Client: The target is the 4Fe-4S dicluster domain-containing protein from Sellimonas intestinalis.

Target sequence: MMGRMKFNAEQCVGCYACHMACLDAHHSAKEIHARSFRGISKVMDEEKGLSYEICPGCTQCGACARACPQDAVFREEDYGVYLVDREKCIGCGVCTKACPNHLIFVDETGKAAKCDGCIARRKAGREPACLAVCCLDAITVGE

Starting minibinder: GPRERYKELLEIMVKILKRRYPERREEIENARKLLLEELERRFESPEFRRKFLEELKYYIVYFMQ

A model of the two together, with the target as the first chain:
Amino acid sequence: MMGRMKFNAEQCVGCYACHMACLDAHHSAKEIHARSFRGISKVMDEEKGLSYEICPGCTQCGACARACPQDAVFREEDYGVYLVDREKCIGCGVCTKACPNHLIFVDETGKAAKCDGCIARRKAGREPACLAVCCLDAITVGE
Amino acid sequence: GPRERYKELLEIMVKILKRRYPERREEIENARKLLLEELERRFESPEFRRKFLEELKYYIVYFMQ
Repeated sequence: MMGRMKFNAEQCVGCYACHMACLDAHHSAKEIHARSFRGISKVMDEEKGLSYEICPGCTQCGACARACPQDAVFREEDYGVYLVDREKCIGCGVCTKACPNHLIFVDETGKAAKCDGCIARRKAGREPACLAVCCLDAITVGE
Repeated sequence: GPRERYKELLEIMVKILKRRYPERREEIENARKLLLEELERRFESPEFRRKFLEELKYYIVYFMQ
């Protein structure tokens, strides 16, 4: 399965399944303070006085790569996903402000952390963890 | 089909929750049984899928605390 991650907010109901699956795929249960790479965003419908949640994820837009002053974020050519070179990253946090969905953070090692498109799982012939659990098909892969 | 996708989702979430919160394993198993029973009985209702996901969300958030 090749290509970048995509998210259709209109199909998402904020069930947290992808949030948990992403956390489990990237962190052991002993890492009790680990953060999922999926986000939680509140959507306001002021006309009807209603609000609901969605769980956005990285769509590999490249904003973080364009903003990084150390060129620590690079595009992997086969899958079209943006990855952090942790040896080049200085932990400055510029990418966290550049991310349009506010998904990137500086982790406990002082380095930028972001969704890696589940590239290791995909190279092993498996689906991205978030996609595998989204029964409403809000998460897809493609170009 | 669609019913099997929702059953698989439930089993995956339960497996993750039991792994991360082993001290709550019995509570998680009780939630699994209730959700599975509702899924098997009510899946064909027009609004059931959204309601099921909302209940699943409730348990996920509850156990994360």

Consultant: All structures and binding outcomes here are computed predictions, not measurements.

Client: The first trial changes the binder's Tyr6 to Ile, Leu17 to Thr and Lys57 to Glu. On the target, Tyr6 touches Cys135, Leu17 grazes Met20, and Lys57 meets Cys15 and Tyr16 and salt-bridges Glu53. Would dropping this variant mean missing a better binder?

Consultant: No, predicted binding declines sharply, and no reliable complex emerges. Putting a negative charge opposite the target's Glu53 is one plausible cause.

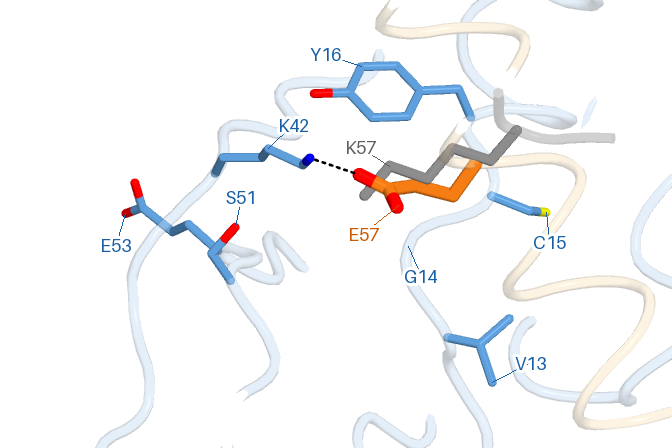
Lys57 to Glu near the target's Cys15, Tyr16 and Glu53, with old side chains gray, new ones orange and target residues blue. Only one of the repeated predictions is pictured each time, with dashes for its possible hydrogen bonds; the text follows the consensus of the predictions, so the two can differ.

Client: Should I prioritize Arg50 to Tyr, Leu53 to Tyr and Lys57 to Arg? Arg50 brushes the target's Val13, while Leu53 rests against its Val13, Cys15 and Leu136.

Consultant: No, predicted binding falls. Tyr53 keeps leucine's partners, but Tyr50 makes no lasting contact. Arg57 lacks the bridge to the target's Glu53, which may contribute.

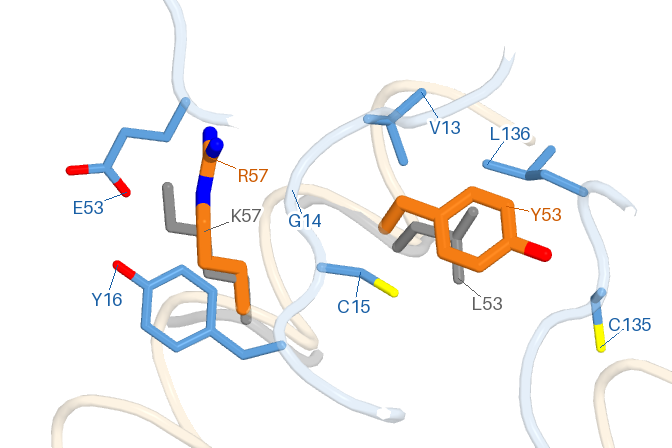
Lys57 to Arg and Leu53 to Tyr beside the target's Cys15, Glu53 and Leu136.

Client: Where does Met13 to Val, Lys57 to Asn and Val61 to Leu stand against the incumbent, still the starting design? Met13 touches the target's Ala17, Met20 and Val133, and Val61 its Tyr16.

Consultant: Far behind in the predictions, with no trustworthy placement. Valine may be too short to cover methionine's patch, and asparagine cannot form a salt bridge.

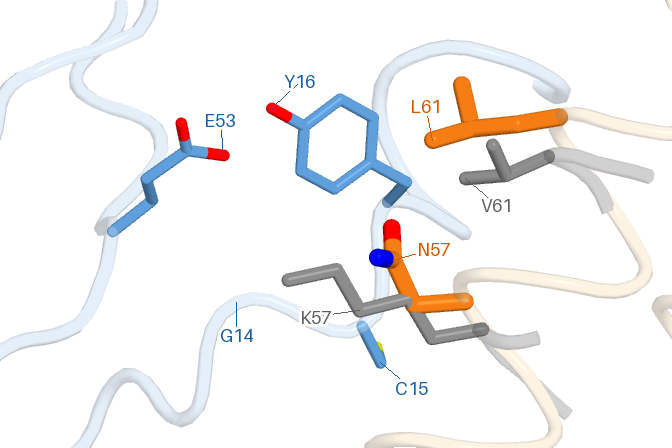
Lys57 to Asn and Val61 to Leu near the target's Tyr16 and Glu53.

Client: Does Arg5 to Ala, Ile16 to Leu and Lys57 to Arg gain or lose affinity? On the target, Arg5 touches Cys135, hydrogen-bonds to Cys134's backbone and salt-bridges Asp137; Ile16 meets Met20 and Asp24.

Consultant: It loses much predicted affinity, and its position is uncertain. Alanine cannot make either of Arg5's polar links, a possible cause.

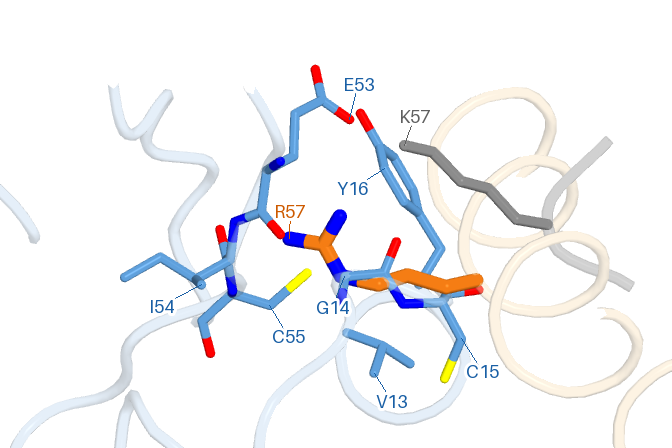
Lys57 to Arg, overlaid on the incumbent's pose, near the target's Tyr16 and Glu53.

Client: With Arg5 to Leu and Leu9 to Phe, does the binder hold on as well? Leu9 lies against the target's Val133 and Cys135.

Consultant: No, it is predicted to hold far less well, without a dependable fit. Position 5 again loses its charge, and a rigid ring may crowd position 9.

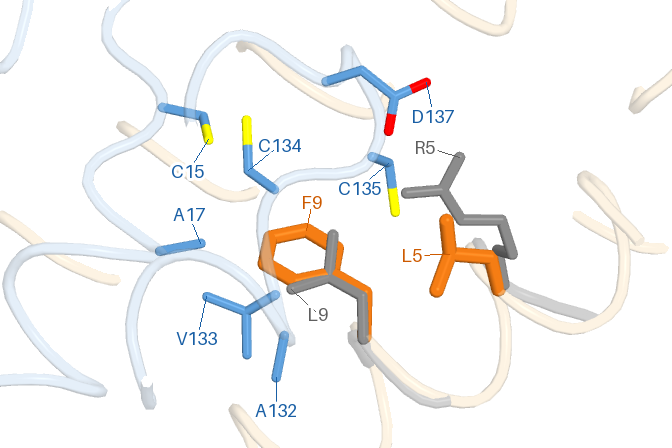
Arg5 to Leu and Leu9 to Phe, overlaid on the incumbent's pose, near the target's Val133, Cys135 and Asp137.

Client: Does Ile12 to Leu with Met13 to Tyr make a better binder? Both original residues touch the target's Val133.

Consultant: No, a much poorer one by prediction, with no convincing complex. Tyrosine may be too bulky and polar for methionine's hydrophobic site, though the change at 12 could also matter.

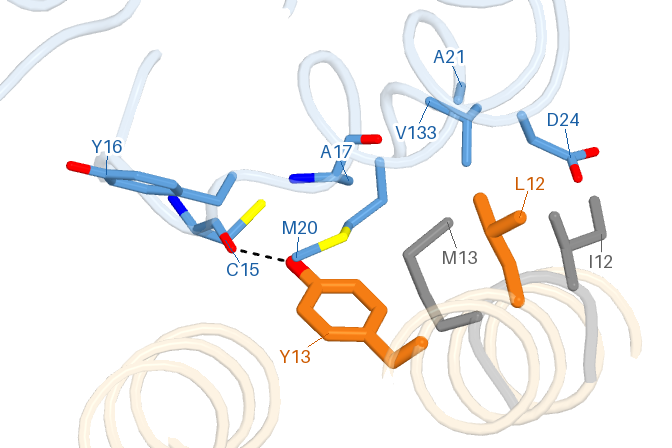
Met13 to Tyr and Ile12 to Leu beside the target's Ala17, Met20 and Val133.

Client: Would I miss anything by skipping Leu9 to Val with Arg20 to Pro? Arg20 touches the target's Leu23 and Ala29 and hydrogen-bonds to its backbone at Ser28 and Glu31.

Consultant: No, expected binding drops steeply and the placement is unreliable. Proline cannot donate those bonds and may distort the first helix, while valine shortens the reach at 9.

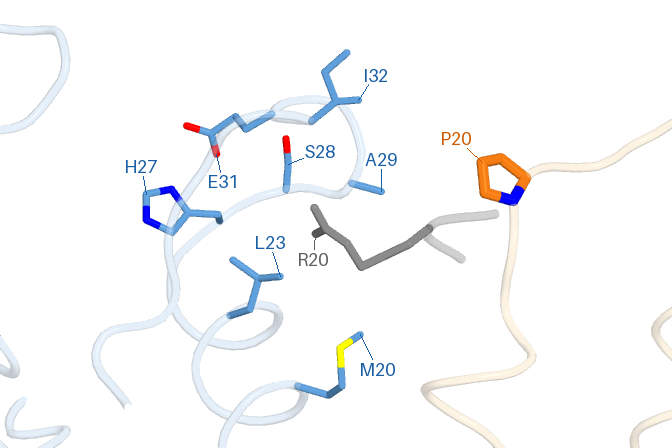
Arg20 to Pro, overlaid on the incumbent's pose, near the target's Leu23, Ser28 and Glu31.

Client: Should Arg20 to Met, Arg50 to Phe and Leu53 to Tyr get priority? Arg20 bonds to the target's backbone, and the other two lie by its Val13.

Consultant: No, modelled binding falls a long way, with no credible arrangement. Losing Arg20's hydrogen bonds may matter, but the three effects cannot be separated.

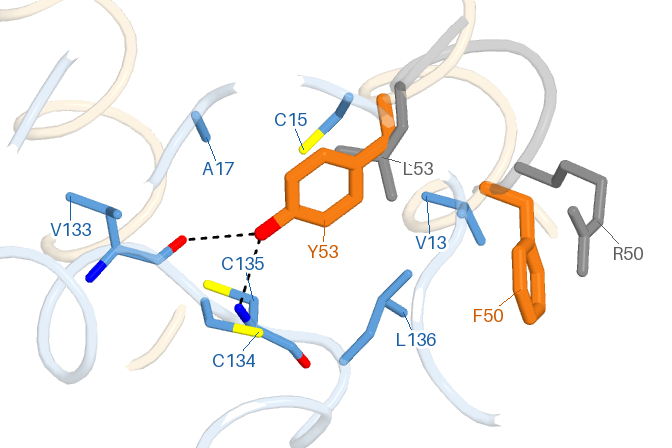
Leu53 to Tyr and Arg50 to Phe near the target's Val13, Cys15 and Leu136.

Client: Where does Glu54 to Ile with Met64 to Arg stand? Glu54 has no consistent target contact, and Met64 touches the target's Met20.

Consultant: Ahead in the predictions, so it becomes the incumbent and both changes carry forward. Arg64 still touches the target's Met20 and now also leans against and hydrogen-bonds to its Tyr16. A long chain with a polar tip plausibly suits this spot. Ile54 makes no steady contact, but could help indirectly.

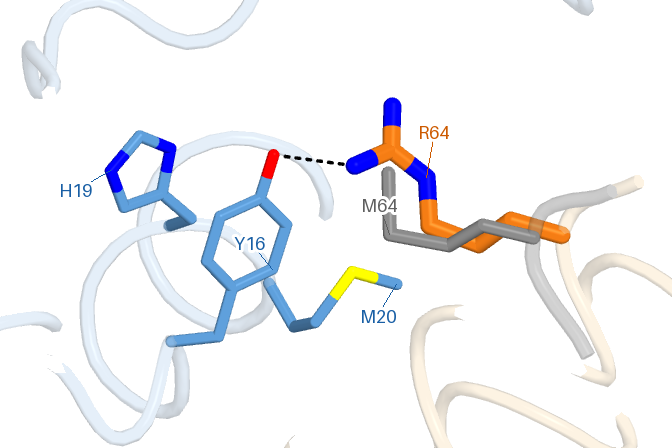
Met64 to Arg beside the target's Tyr16, His19 and Met20.

Client: Does Ile16 to Leu, Leu17 to Phe and Ile60 to Tyr gain affinity on that incumbent? All three original residues meet the target's Met20, Leu17 only faintly, and Ile60 also touches its Tyr16.

Consultant: It loses heavily in predicted affinity. Leu16 keeps its partners, Phe17 finds no stable one, and Tyr60 additionally reaches the target's Leu23. The binder shifts, pulling its Leu9 and Ile12 off the target's Val133. Added bulk may be levering it out of place.

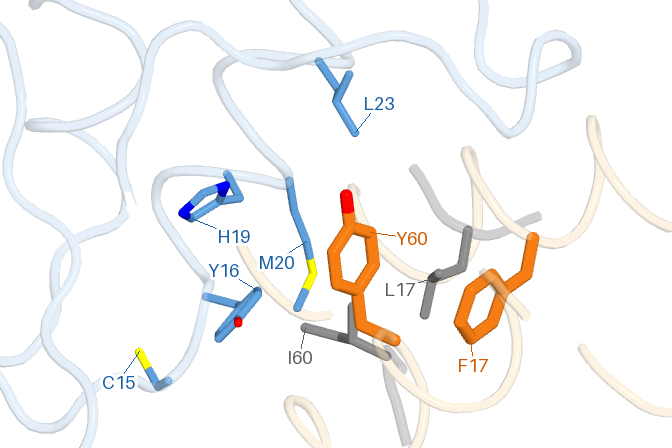
Ile60 to Tyr and Leu17 to Phe near the target's Tyr16, Met20 and Leu23.

Client: Does the binder hold as well with Tyr6 to Gln, Met13 to Ile and Lys57 to Arg? The originals engage the target's Cys135, its Ala17, Met20 and Val133 patch, and its Glu53, respectively.

Consultant: No, the predicted hold is far weaker. Gln6 only skims Cys135, and Ile13 keeps just Ala17. Arg57 retains the salt bridge here and bonds to the target's Val13 backbone, so lost hydrophobic contact seems the likelier cause.

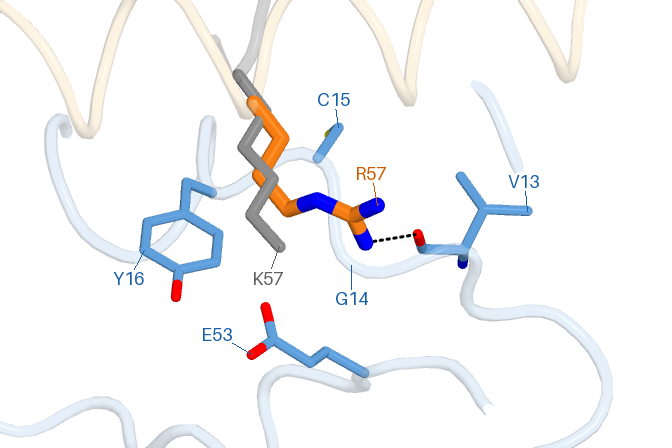
Lys57 to Arg beside the target's Val13, Tyr16 and Glu53.

Client: Is Arg20 to Trp with Leu53 to Tyr better? Arg20 sits by the target's Leu23 and Ala29, and Leu53 by its Val13, Cys15 and Leu136.

Consultant: No, they are predicted to be on par, and the incumbent stays. Trp20 spreads across the target from Met20 to Ala29 and hydrogen-bonds to Asp24, while Tyr53 bonds to the target's backbone at Val133 and Cys135. However, the binder's Arg5 loses its salt bridge, and its Met13 and Ile60 leave the target's Met20. Gains and losses may cancel.

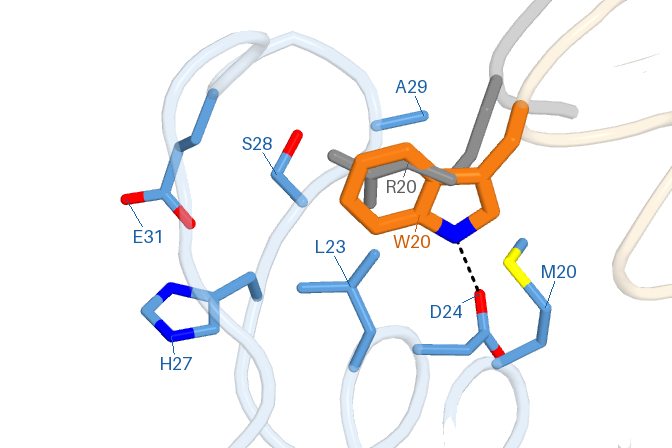
Arg20 to Trp beside the target's Leu23, Asp24 and Ala29.

Client: I'm tempted to drop Tyr6 to Arg with Met13 to Ile, which replaces residues touching the target's Cys135 and its patch around Ala17. Would I miss a better binder?

Consultant: No, predicted binding declines greatly and the complex is doubtful. The same two positions changed together earlier, again suggesting that at least one needs its original hydrophobic shape.

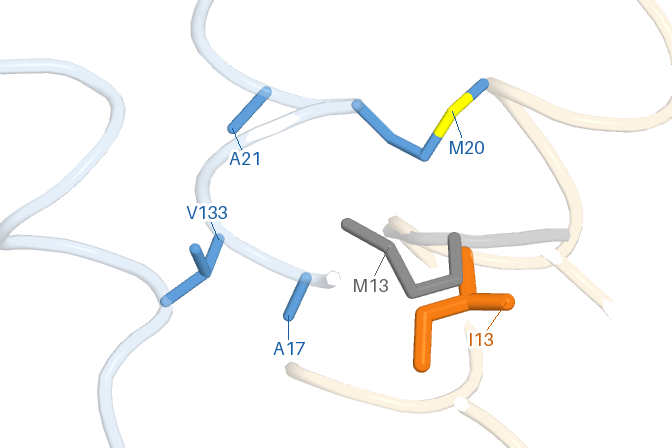
Met13 to Ile, overlaid on the incumbent's pose, near the target's Ala17, Met20 and Val133.

Client: Should I prioritize Arg5 to Lys with Leu9 to Ile? Arg5 now bonds to the target's Cys134 and Cys135 backbone and its Asp137; Leu9 meets its Val133 and Cys135.

Consultant: No, computed binding falls sharply, with no secure placement. Lysine keeps the charge but lacks arginine's forked bonding tip, and isoleucine branches nearer the backbone. Either could spoil the fit.

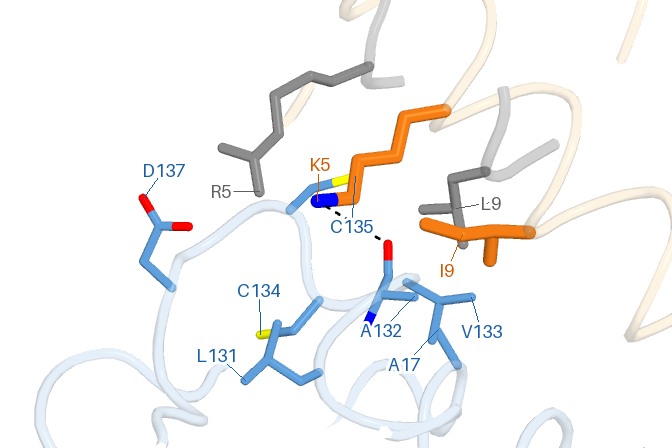
Arg5 to Lys and Leu9 to Ile near the target's Val133, Cys135 and Asp137.

Client: Where does Leu9 to Met, Leu17 to Met and Arg20 to Asn stand? Leu9 touches the target's Val133 and Cys135, Leu17 grazes its Met20, and Arg20 bonds to its backbone.

Consultant: Behind the incumbent in predicted binding. Met9 preserves leucine's contacts, but Met17 has no steady partner. Asn20 only brushes the target's Asp24 and Ala29, so its short reach is the likeliest problem.

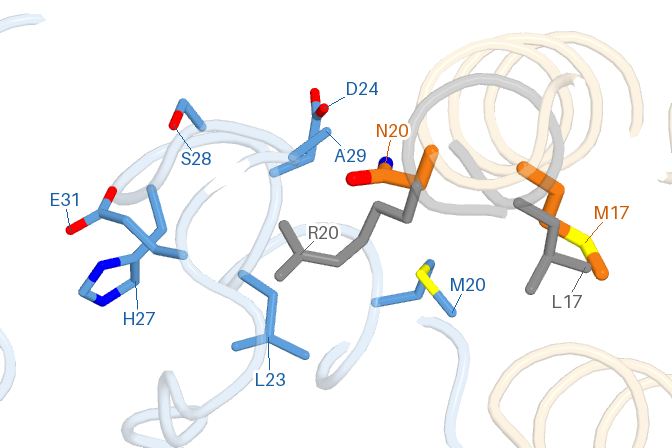
Arg20 to Asn and Leu17 to Met near the target's Met20, Asp24 and Ala29.

Client: Does Leu9 to Met, Leu17 to Phe and Arg24 to Lys gain or lose affinity? Leu9 and Leu17 start as just described, and the binder's Arg24, in a loop, has no regular target contact.

Consultant: It gains predicted affinity, and all three changes are kept. Met9 holds the same partners, Lys24 stays out of the interface, and Phe17 settles against the target's Met20. The binder's Arg20 gives up the target's Leu23 and Glu31 for its Met20 and a salt bridge to its Asp24. Fuller contact there may explain the gain, but Met9 and Phe17 each appeared in a losing variant, so context seems to matter.

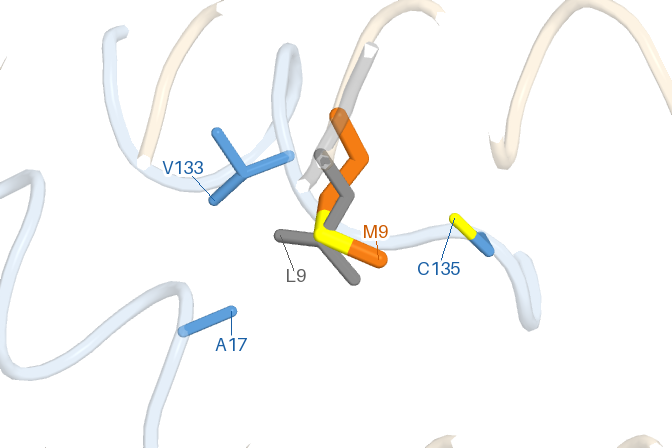
Leu9 to Met beside the target's Ala17, Val133 and Cys135.

Client: Which design is best overall?

Consultant: That one, predicted to bind far better than the start, with a confidently modelled interface. It carries Leu9 to Met, Leu17 to Phe, Arg24 to Lys, Glu54 to Ile and Met64 to Arg.

Final sequence: GPRERYKEMLEIMVKIFKRRYPEKREEIENARKLLLEELERRFESPEFRRKFLIELKYYIVYFRQ

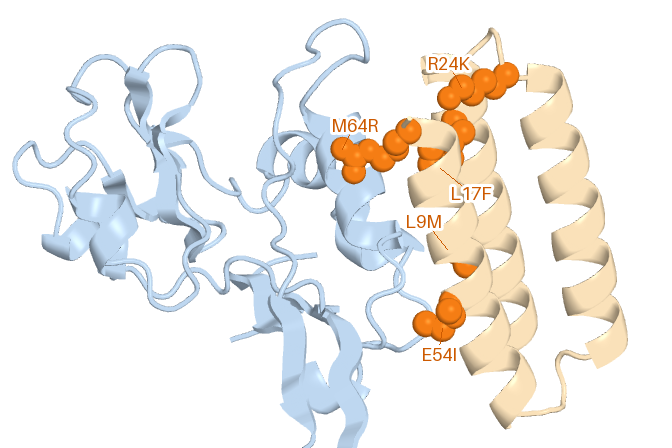
The final complex, with the target pale blue, the binder pale orange and side chains differing from the start as orange spheres.

Client: What does this target want from a binder?

Consultant: The predictions favor two helices with closely fitting hydrophobic side chains. On the first, Tyr6, Met9, Ile12, Met13, Ile16 and Phe17 cover the target's Ala17, Met20, Val133 and Cys135. On the third, Leu53, Ile60 and Val61 cover its Val13, Cys15, Tyr16 and Leu136.

Around these, they favor long, positive side chains. The binder's Arg5 pairs with the target's Asp137, Arg19 and Arg20 with its Asp24, and Lys57 with its Glu53. Arg64 touches the target's Met20 and, in the final model, hydrogen-bonds to its His19.

They disfavor replacing the binder's Arg5, Tyr6, Met13 or Lys57, even with similar residues, as well as Val, Ile or Phe at 9, Tyr at 60, and Pro, Met or Asn at 20. Since changes always came in groups, these warnings about single positions remain inferences.